The binder covers a surface of an NAD(P)-binding domain-containing protein from Burkholderiales where helices and loops meet, presenting a mixture of aromatic, aliphatic and charged side chains. All structures and outcomes described here are computed predictions, not laboratory measurements.

Target sequence: MRVLLAGASGLVGRQALVQLLADPMVAEVRALVRRDLAPVEMLGPGHMAVSGLDKLRICKANFERLEAQADWFDVDWVFCALGTTIRQAGSQAAFRQVDFDYPLQIAQLAKAQGACRFMLVSALGASARSKVFYSRTKGELEEAIKAMGFEHVSVARPSFLAGDRTEHRTGERIALKLGFLMPARYKPVRDAQVAAGLLASARAGKPGWHVLDNIALRRMR

Starting minibinder, 66 residues: MSDEEVRREIERLMAEAKDPHEADLYFYVYLARFFPDVPPADLFDDDDDDPLIVAVKRLLKRLFGR

Each variant is compared with the parent sequence, the best design up to that point, and its changes are carried forward only if it improves on that parent.

The first variant changes phenylalanine 35 to aspartate and aspartate 48 to glutamate, both in loops. The starting design cannot be placed reliably on the target, so their original contacts are unknown. The binding prediction for this pair is essentially no change. Placement remains uncertain, leaving no contacts to interpret.

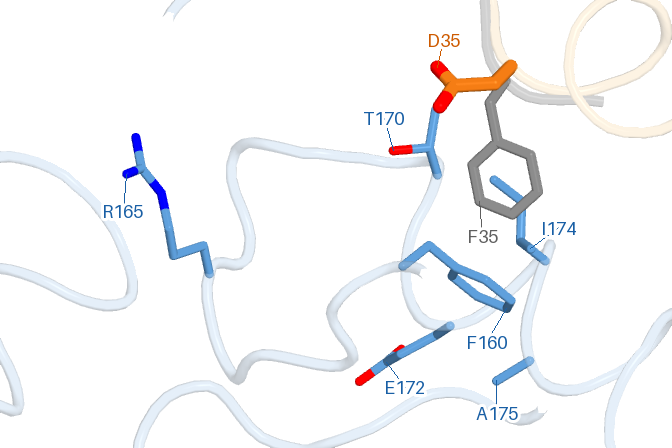
Phenylalanine 35 to aspartate, with the old side chain gray, the new one orange and target residues, including Phe160 and Arg165, blue. Only one of the repeated predictions is pictured each time, with dashes for its possible hydrogen bonds; the description keeps to bonds found in a majority of the models.

Changing phenylalanine 34 to arginine in helix 2 and aspartate 50 to glutamine in a loop again replaces residues without known partners. This variant is predicted to bind worse. It too lacks a dependable placement, so the cause is unclear.

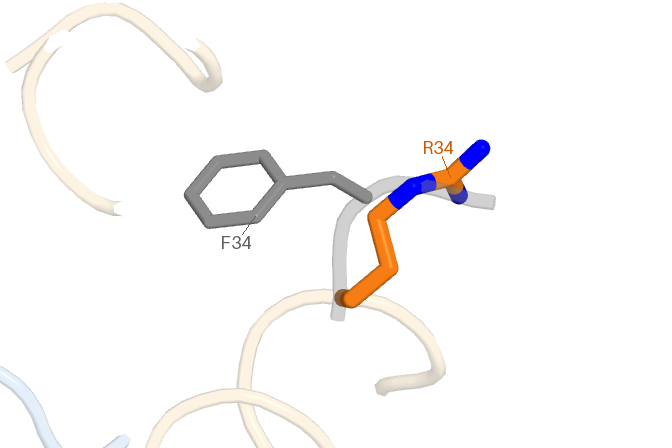
Phenylalanine 34 to arginine, with the parent superimposed on the variant and no target residue close enough to draw.

Tyrosine 30 to phenylalanine, in helix 2, is paired with phenylalanine 35 to serine on the same parent. With these in place, the target is engaged better in the prediction, and both are kept. The binder now has a defined position: Phe30 rests against target Ala175 and Phe180, while Ser35 grazes target Gly171. Losing the hydroxyl at position 30 plausibly suits these nonpolar neighbours, though either change could be responsible.

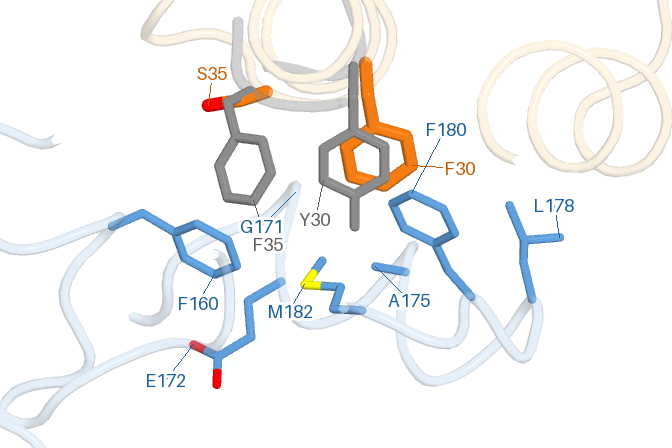
Tyrosine 30 to phenylalanine and phenylalanine 35 to serine, near target Gly171, Ala175 and Phe180.

Next come glutamate 11 to leucine in helix 1 and, in the loop, leucine 43 to lysine and aspartate 50 to alanine. Glu11 contacts target Phe180 and Leu181, Leu43 shares a backbone hydrogen bond with target Phe133, and Asp50 forms a salt bridge with target Lys131. Once the changes are made, the modelled interaction is roughly preserved. Leu11 reaches target Met182 and Pro183, perhaps offsetting the lost backbone bond and salt bridge.

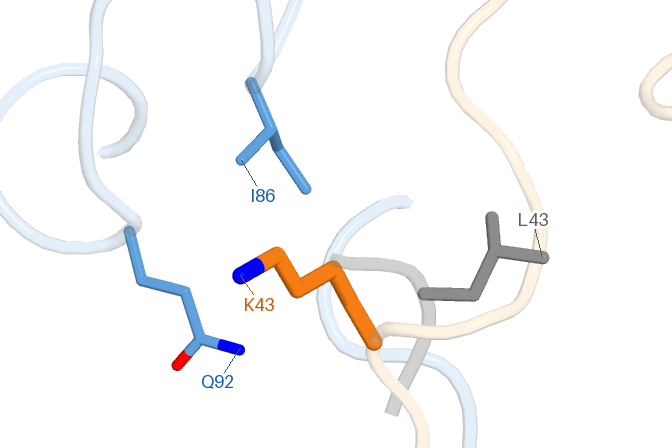
Leucine 43 to lysine, near target Ile86 and Gln92.

Phenylalanine 27 to glycine replaces a helix 2 residue lying against target Leu124, Phe160, Met182 and Tyr186, while valine 38 to isoleucine alters a loop residue without a stable partner. Together they are a severe setback for predicted binding. The binder can no longer be placed reliably, probably because glycine empties a hydrophobic site and destabilizes the helix, although Ile38 may contribute.

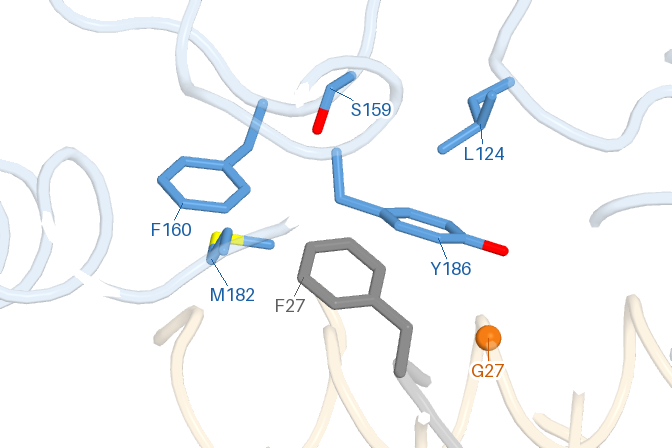
Phenylalanine 27 to glycine, among target Leu124, Phe160, Met182 and Tyr186.

Methionine 14 to proline alters a helix 1 contact with target Tyr186, and aspartate 50 to leucine replaces the partner of target Lys131. This binder is predicted to underperform the parent sequence by a wide margin, and its position becomes uncertain. Since an earlier variant tolerates losing the salt bridge, helix disruption by proline is the likelier cause.

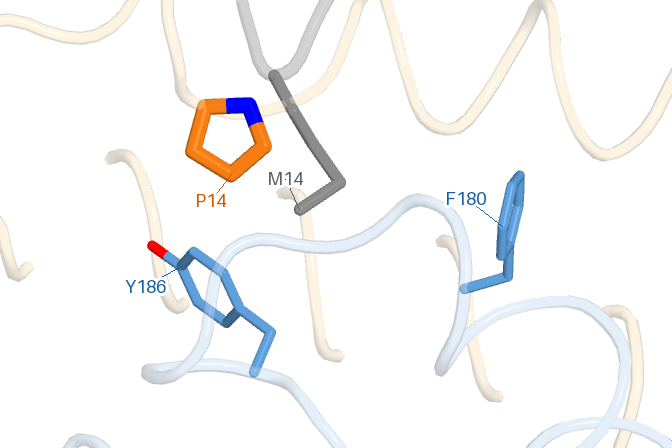
Methionine 14 to proline, near target Phe180 and Tyr186.

Another variant combines glutamate 11 to tryptophan, methionine 14 to asparagine and phenylalanine 34 to isoleucine. Their respective target partners are Phe180 and Leu181, Tyr186, and Ile174 and Leu178. The binding prediction shows little change. Trp11 covers target Met182, Pro183 and Tyr186, Asn14 hydrogen-bonds to that tyrosine, and Ile34 shifts to target Phe160, apparently an even exchange of contacts.

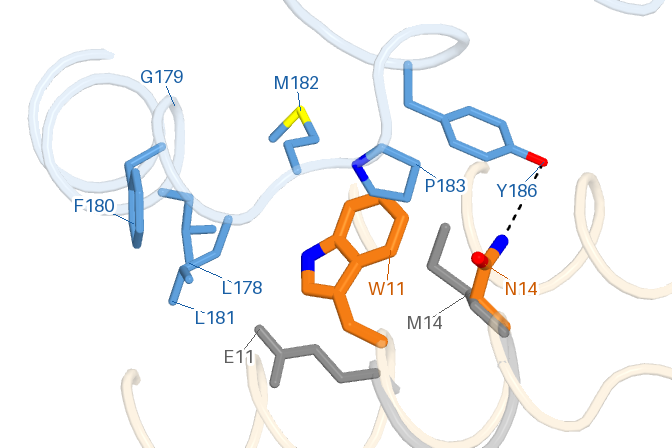
Glutamate 11 to tryptophan and methionine 14 to asparagine, near target Met182, Pro183 and Tyr186.

Methionine 14 to leucine is then combined with alanine 15 to arginine and, in the loop, aspartate 42 to valine. Met14 touches target Tyr186, Ala15 has no regular partner, and Asp42 contacts target Ile86 and Gln92. The variant is predicted to bind better and becomes the parent sequence. Leu14 spans target Met182, Pro183 and Tyr186, whereas Arg15 remains free and Val42 only brushes the surface. Broader hydrophobic packing by Leu14 is a plausible explanation, but it is not tested alone.

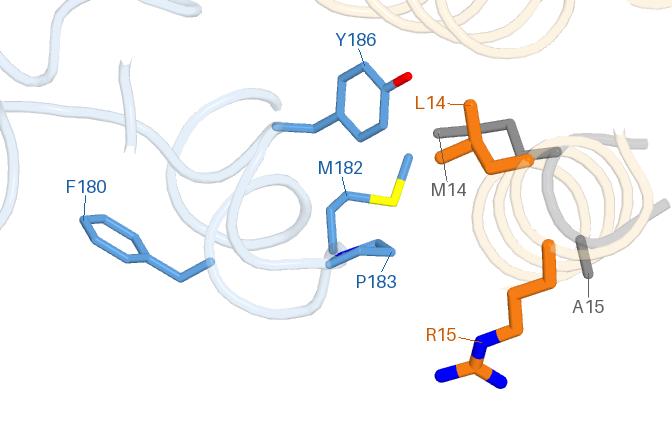
Methionine 14 to leucine and alanine 15 to arginine, near target Met182, Pro183 and Tyr186.

Arginine 7 to isoleucine, aspartate 24 to tyrosine and phenylalanine 27 to isoleucine span the first two helices. Arg7 lies against target Leu178 and Leu181, Asp24 forms a salt bridge with target Arg185 and hydrogen bonds with Tyr186, and Phe27 meets target Phe160 and Tyr186. Once these changes are made, the computed interaction is badly undermined. No reliable placement survives, perhaps because the polar bonds and the neighbouring aromatic packing are disturbed together.

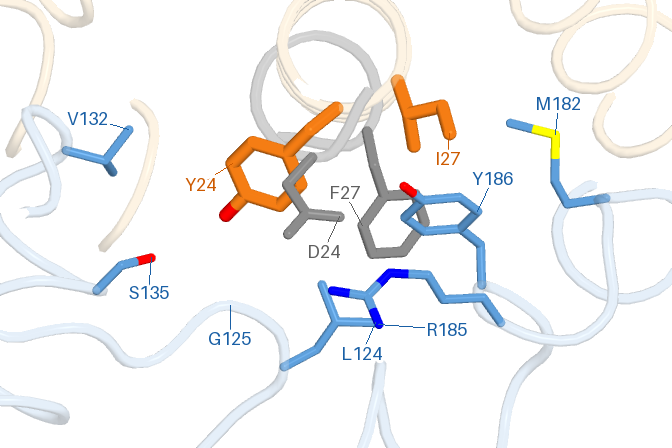
Aspartate 24 to tyrosine and phenylalanine 27 to isoleucine, superimposed on the parent complex near target Arg185 and Tyr186.

Aspartate 3 to phenylalanine alters a helix 1 residue that skims target Ile174 and Leu178, and histidine 21 to glutamine a helix 2 residue without lasting contact. Introduced together, they are a setback for predicted binding. Phe3 gains target Ile174 and Lys177, but Arg7 loses target Leu178 and Phe30 loses target Phe160 and Gly179, suggesting that the new packing displaces more useful contacts.

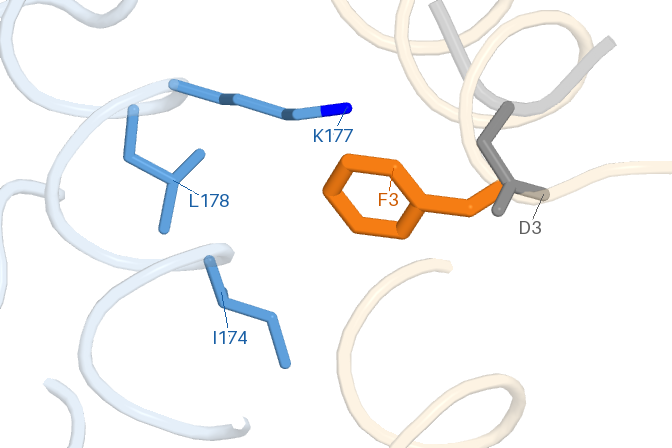
Aspartate 3 to phenylalanine, near target Ile174, Lys177 and Leu178.

Arginine 7 to leucine and glutamate 11 to valine remove two charges from helix 1. Arg7 touches target Leu178 and Leu181, while Glu11 only grazes target Leu181 through Pro183. This binder is expected to outbind the parent sequence, and replaces it. Leu7 settles on target Leu178 and Val11 on target Leu181, whose backbone now accepts a hydrogen bond from binder Arg15. Compact aliphatic side chains probably fit this greasy stretch better than the charged pair.

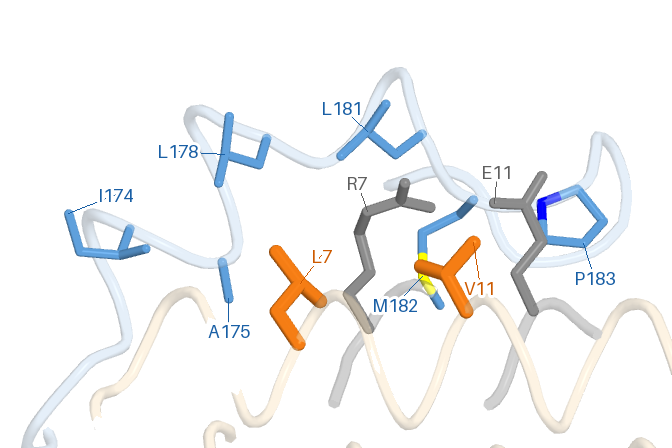
Arginine 7 to leucine and glutamate 11 to valine, near target Leu178 and Leu181.

In helix 2, tyrosine 28 to histidine accompanies phenylalanine 30 to methionine and alanine 32 to isoleucine. Tyr28 touches target Val132 and hydrogen-bonds to Leu124 and Ser135, Phe30 meets target Phe160, Ala175 and Met182, and the Ala32 backbone bonds to target Arg169. The binding prediction is a large loss. His28 loses the Leu124 bond, Met30 retains only Met182, and Ile32 disengages. The damage may be cumulative, since all three positions shed contacts.

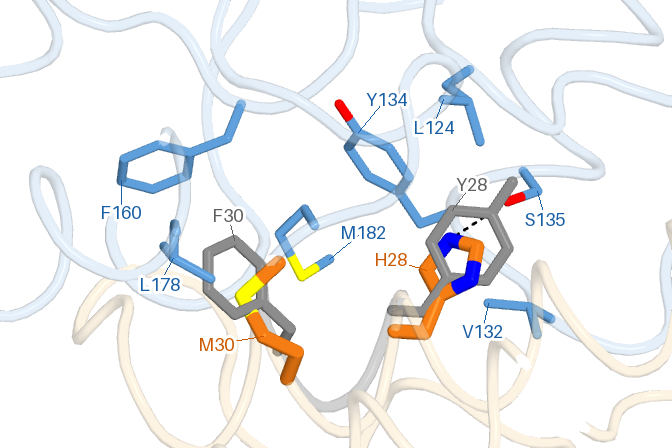
Tyrosine 28 to histidine and phenylalanine 30 to methionine, near target Val132, Ser135, Phe160 and Met182.

Tyrosine 28 to valine revisits that site, alongside proline 39 to aspartate and valine 42 to leucine in the loop. Pro39 touches target Ala89, and Val42 target Phe95 and Tyr134. The variant is predicted to bind about as well as its parent. Val28 keeps only target Val132, but Asp39 reaches target Ile86 and Arg87, and Leu42 moves toward target Gly90, Ser91 and Gln92. The new loop contacts may compensate, or the Tyr28 hydrogen bonds may be dispensable.

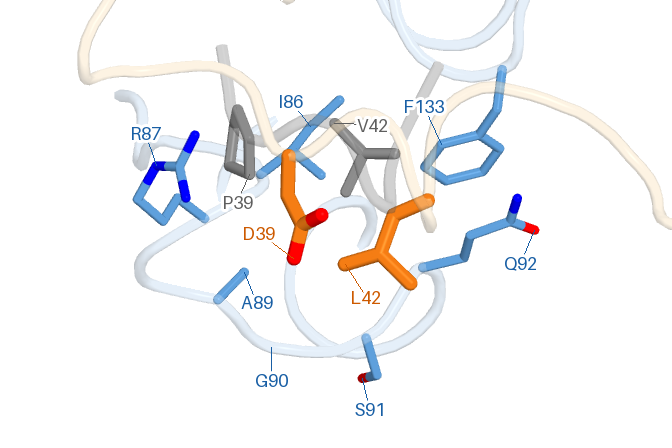
Valine 42 to leucine and proline 39 to aspartate, near target Ile86, Arg87 and Gln92.

Alanine 41 to serine and aspartate 48 to glutamate alter loop residues that lightly touch target Gln92 and Lys131, respectively, while valine 56 to glycine alters an unengaged residue in helix 3. With these in place, the target is predicted to be engaged better, and all three are retained. The Ser41 backbone hydrogen-bonds to Gln92, and binder Phe27 regains target Phe160. Glu48 and Gly56 add no contacts, so a subtle repositioning may be responsible.

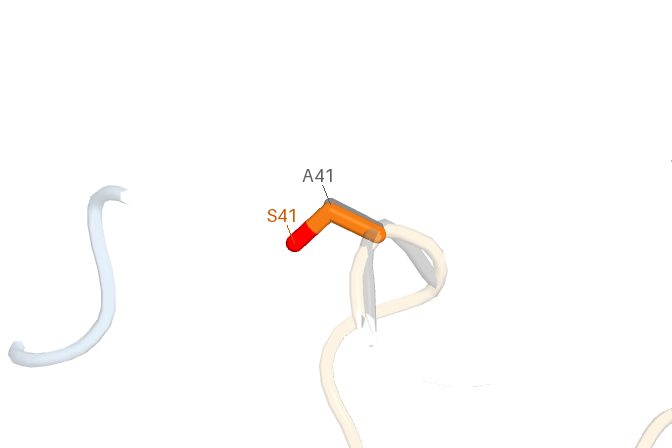
Alanine 41 to serine, with no target residue close enough to draw.

Leucine 7 to alanine shortens a side chain on target Leu178, and valine 42 to leucine lengthens one on target Phe95 and Tyr134. Once both are made, the modelled interaction is weakened. Ala7 still reaches Leu178 and Leu42 gains neighbours, but binder Pro36 loses target Glu172 and its backbone bond with Ile86. Thinner packing at position 7 or a displaced loop could explain the result.

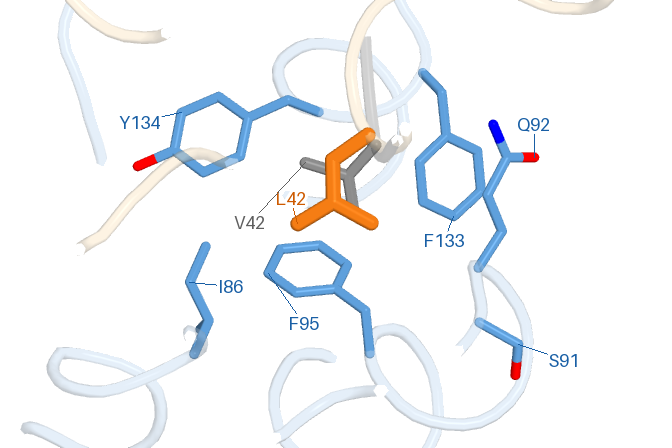
Valine 42 to leucine, near target Ile86, Phe95, Phe133 and Tyr134.

Valine 6 to isoleucine, valine 11 to leucine and valine 38 to isoleucine each add one carbon. Val6, in helix 1, has no stable partner, Val11 touches target Leu181 and Met182, and Val38 target Tyr134. Introduced into this binder, they are a setback for predicted binding. Their own partners are unchanged, but binder Asp3, Leu14 and Arg15 lose contacts, suggesting that the extra bulk nudges helix 1.

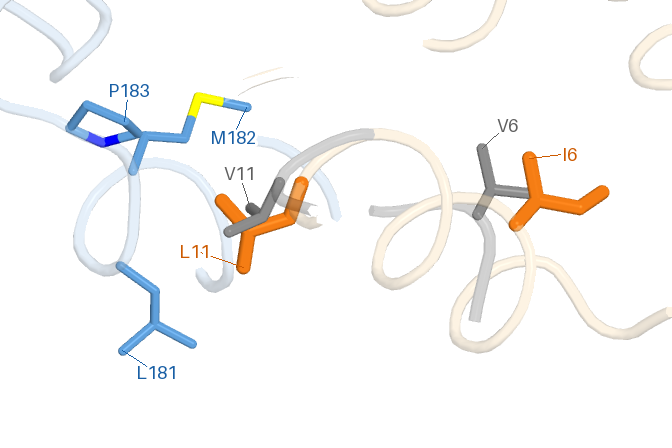
Valine 11 to leucine and valine 6 to isoleucine, with target Leu181, Met182 and Pro183.

The best design overall therefore carries Leu7, Val11, Leu14, Arg15, Phe30, Ser35, Ser41, Val42, Glu48 and Gly56. It is predicted to bind far better than the starting design, with a confidently modelled interface.

Final sequence: MSDEEVLREIVRLLREAKDPHEADLYFYVFLARFSPDVPPSVLFDDDEDDPLIVAGKRLLKRLFGR

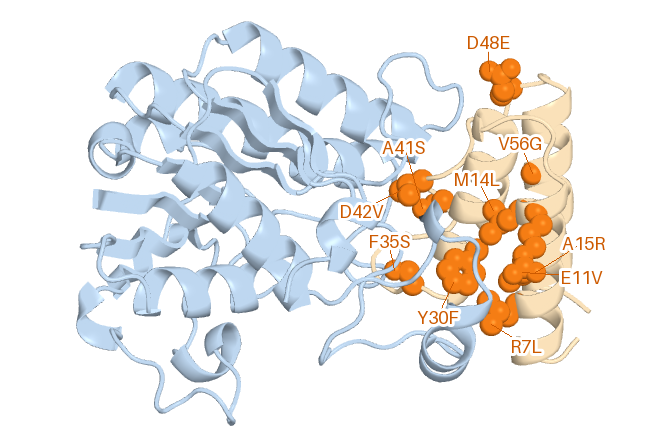
The final complex, with the target pale blue, the binder pale orange and side chains that differ from the start as orange spheres.

The predictions favor a binder that meets this target with three elements, although every change is assessed in combination and individual roles remain inferences. On helix 1, they favor aliphatic side chains of modest size, Leu7, Val11 and Leu14, along target Leu178, Leu181, Met182, Pro183 and Tyr186, with binder Arg15 bonding to the target backbone. On helix 2, they favor phenylalanines at positions 27 and 30 against target Phe160 and Met182, and an aspartate at 24 to pair with target Arg185 and Tyr186. Binder Tyr28 adds packing and hydrogen bonds, but it and Phe34 appear replaceable in some combinations. In the following loop, the favored design has small serines at 35 and 41 and a valine at 42, and relies heavily on backbone hydrogen bonds to target Ile86, Gln92, Phe133 and Tyr134. Binder Asp37, Asp45 and Asp50 complement target Arg165, Arg136 and Lys131.

The largest predicted losses accompany proline within helix 1 or replacement of the central phenylalanines with nonaromatic residues, so these are best avoided. Extra hydrophobic bulk is no dependable gain either, because a larger side chain can keep or add partners while contacts elsewhere slip away.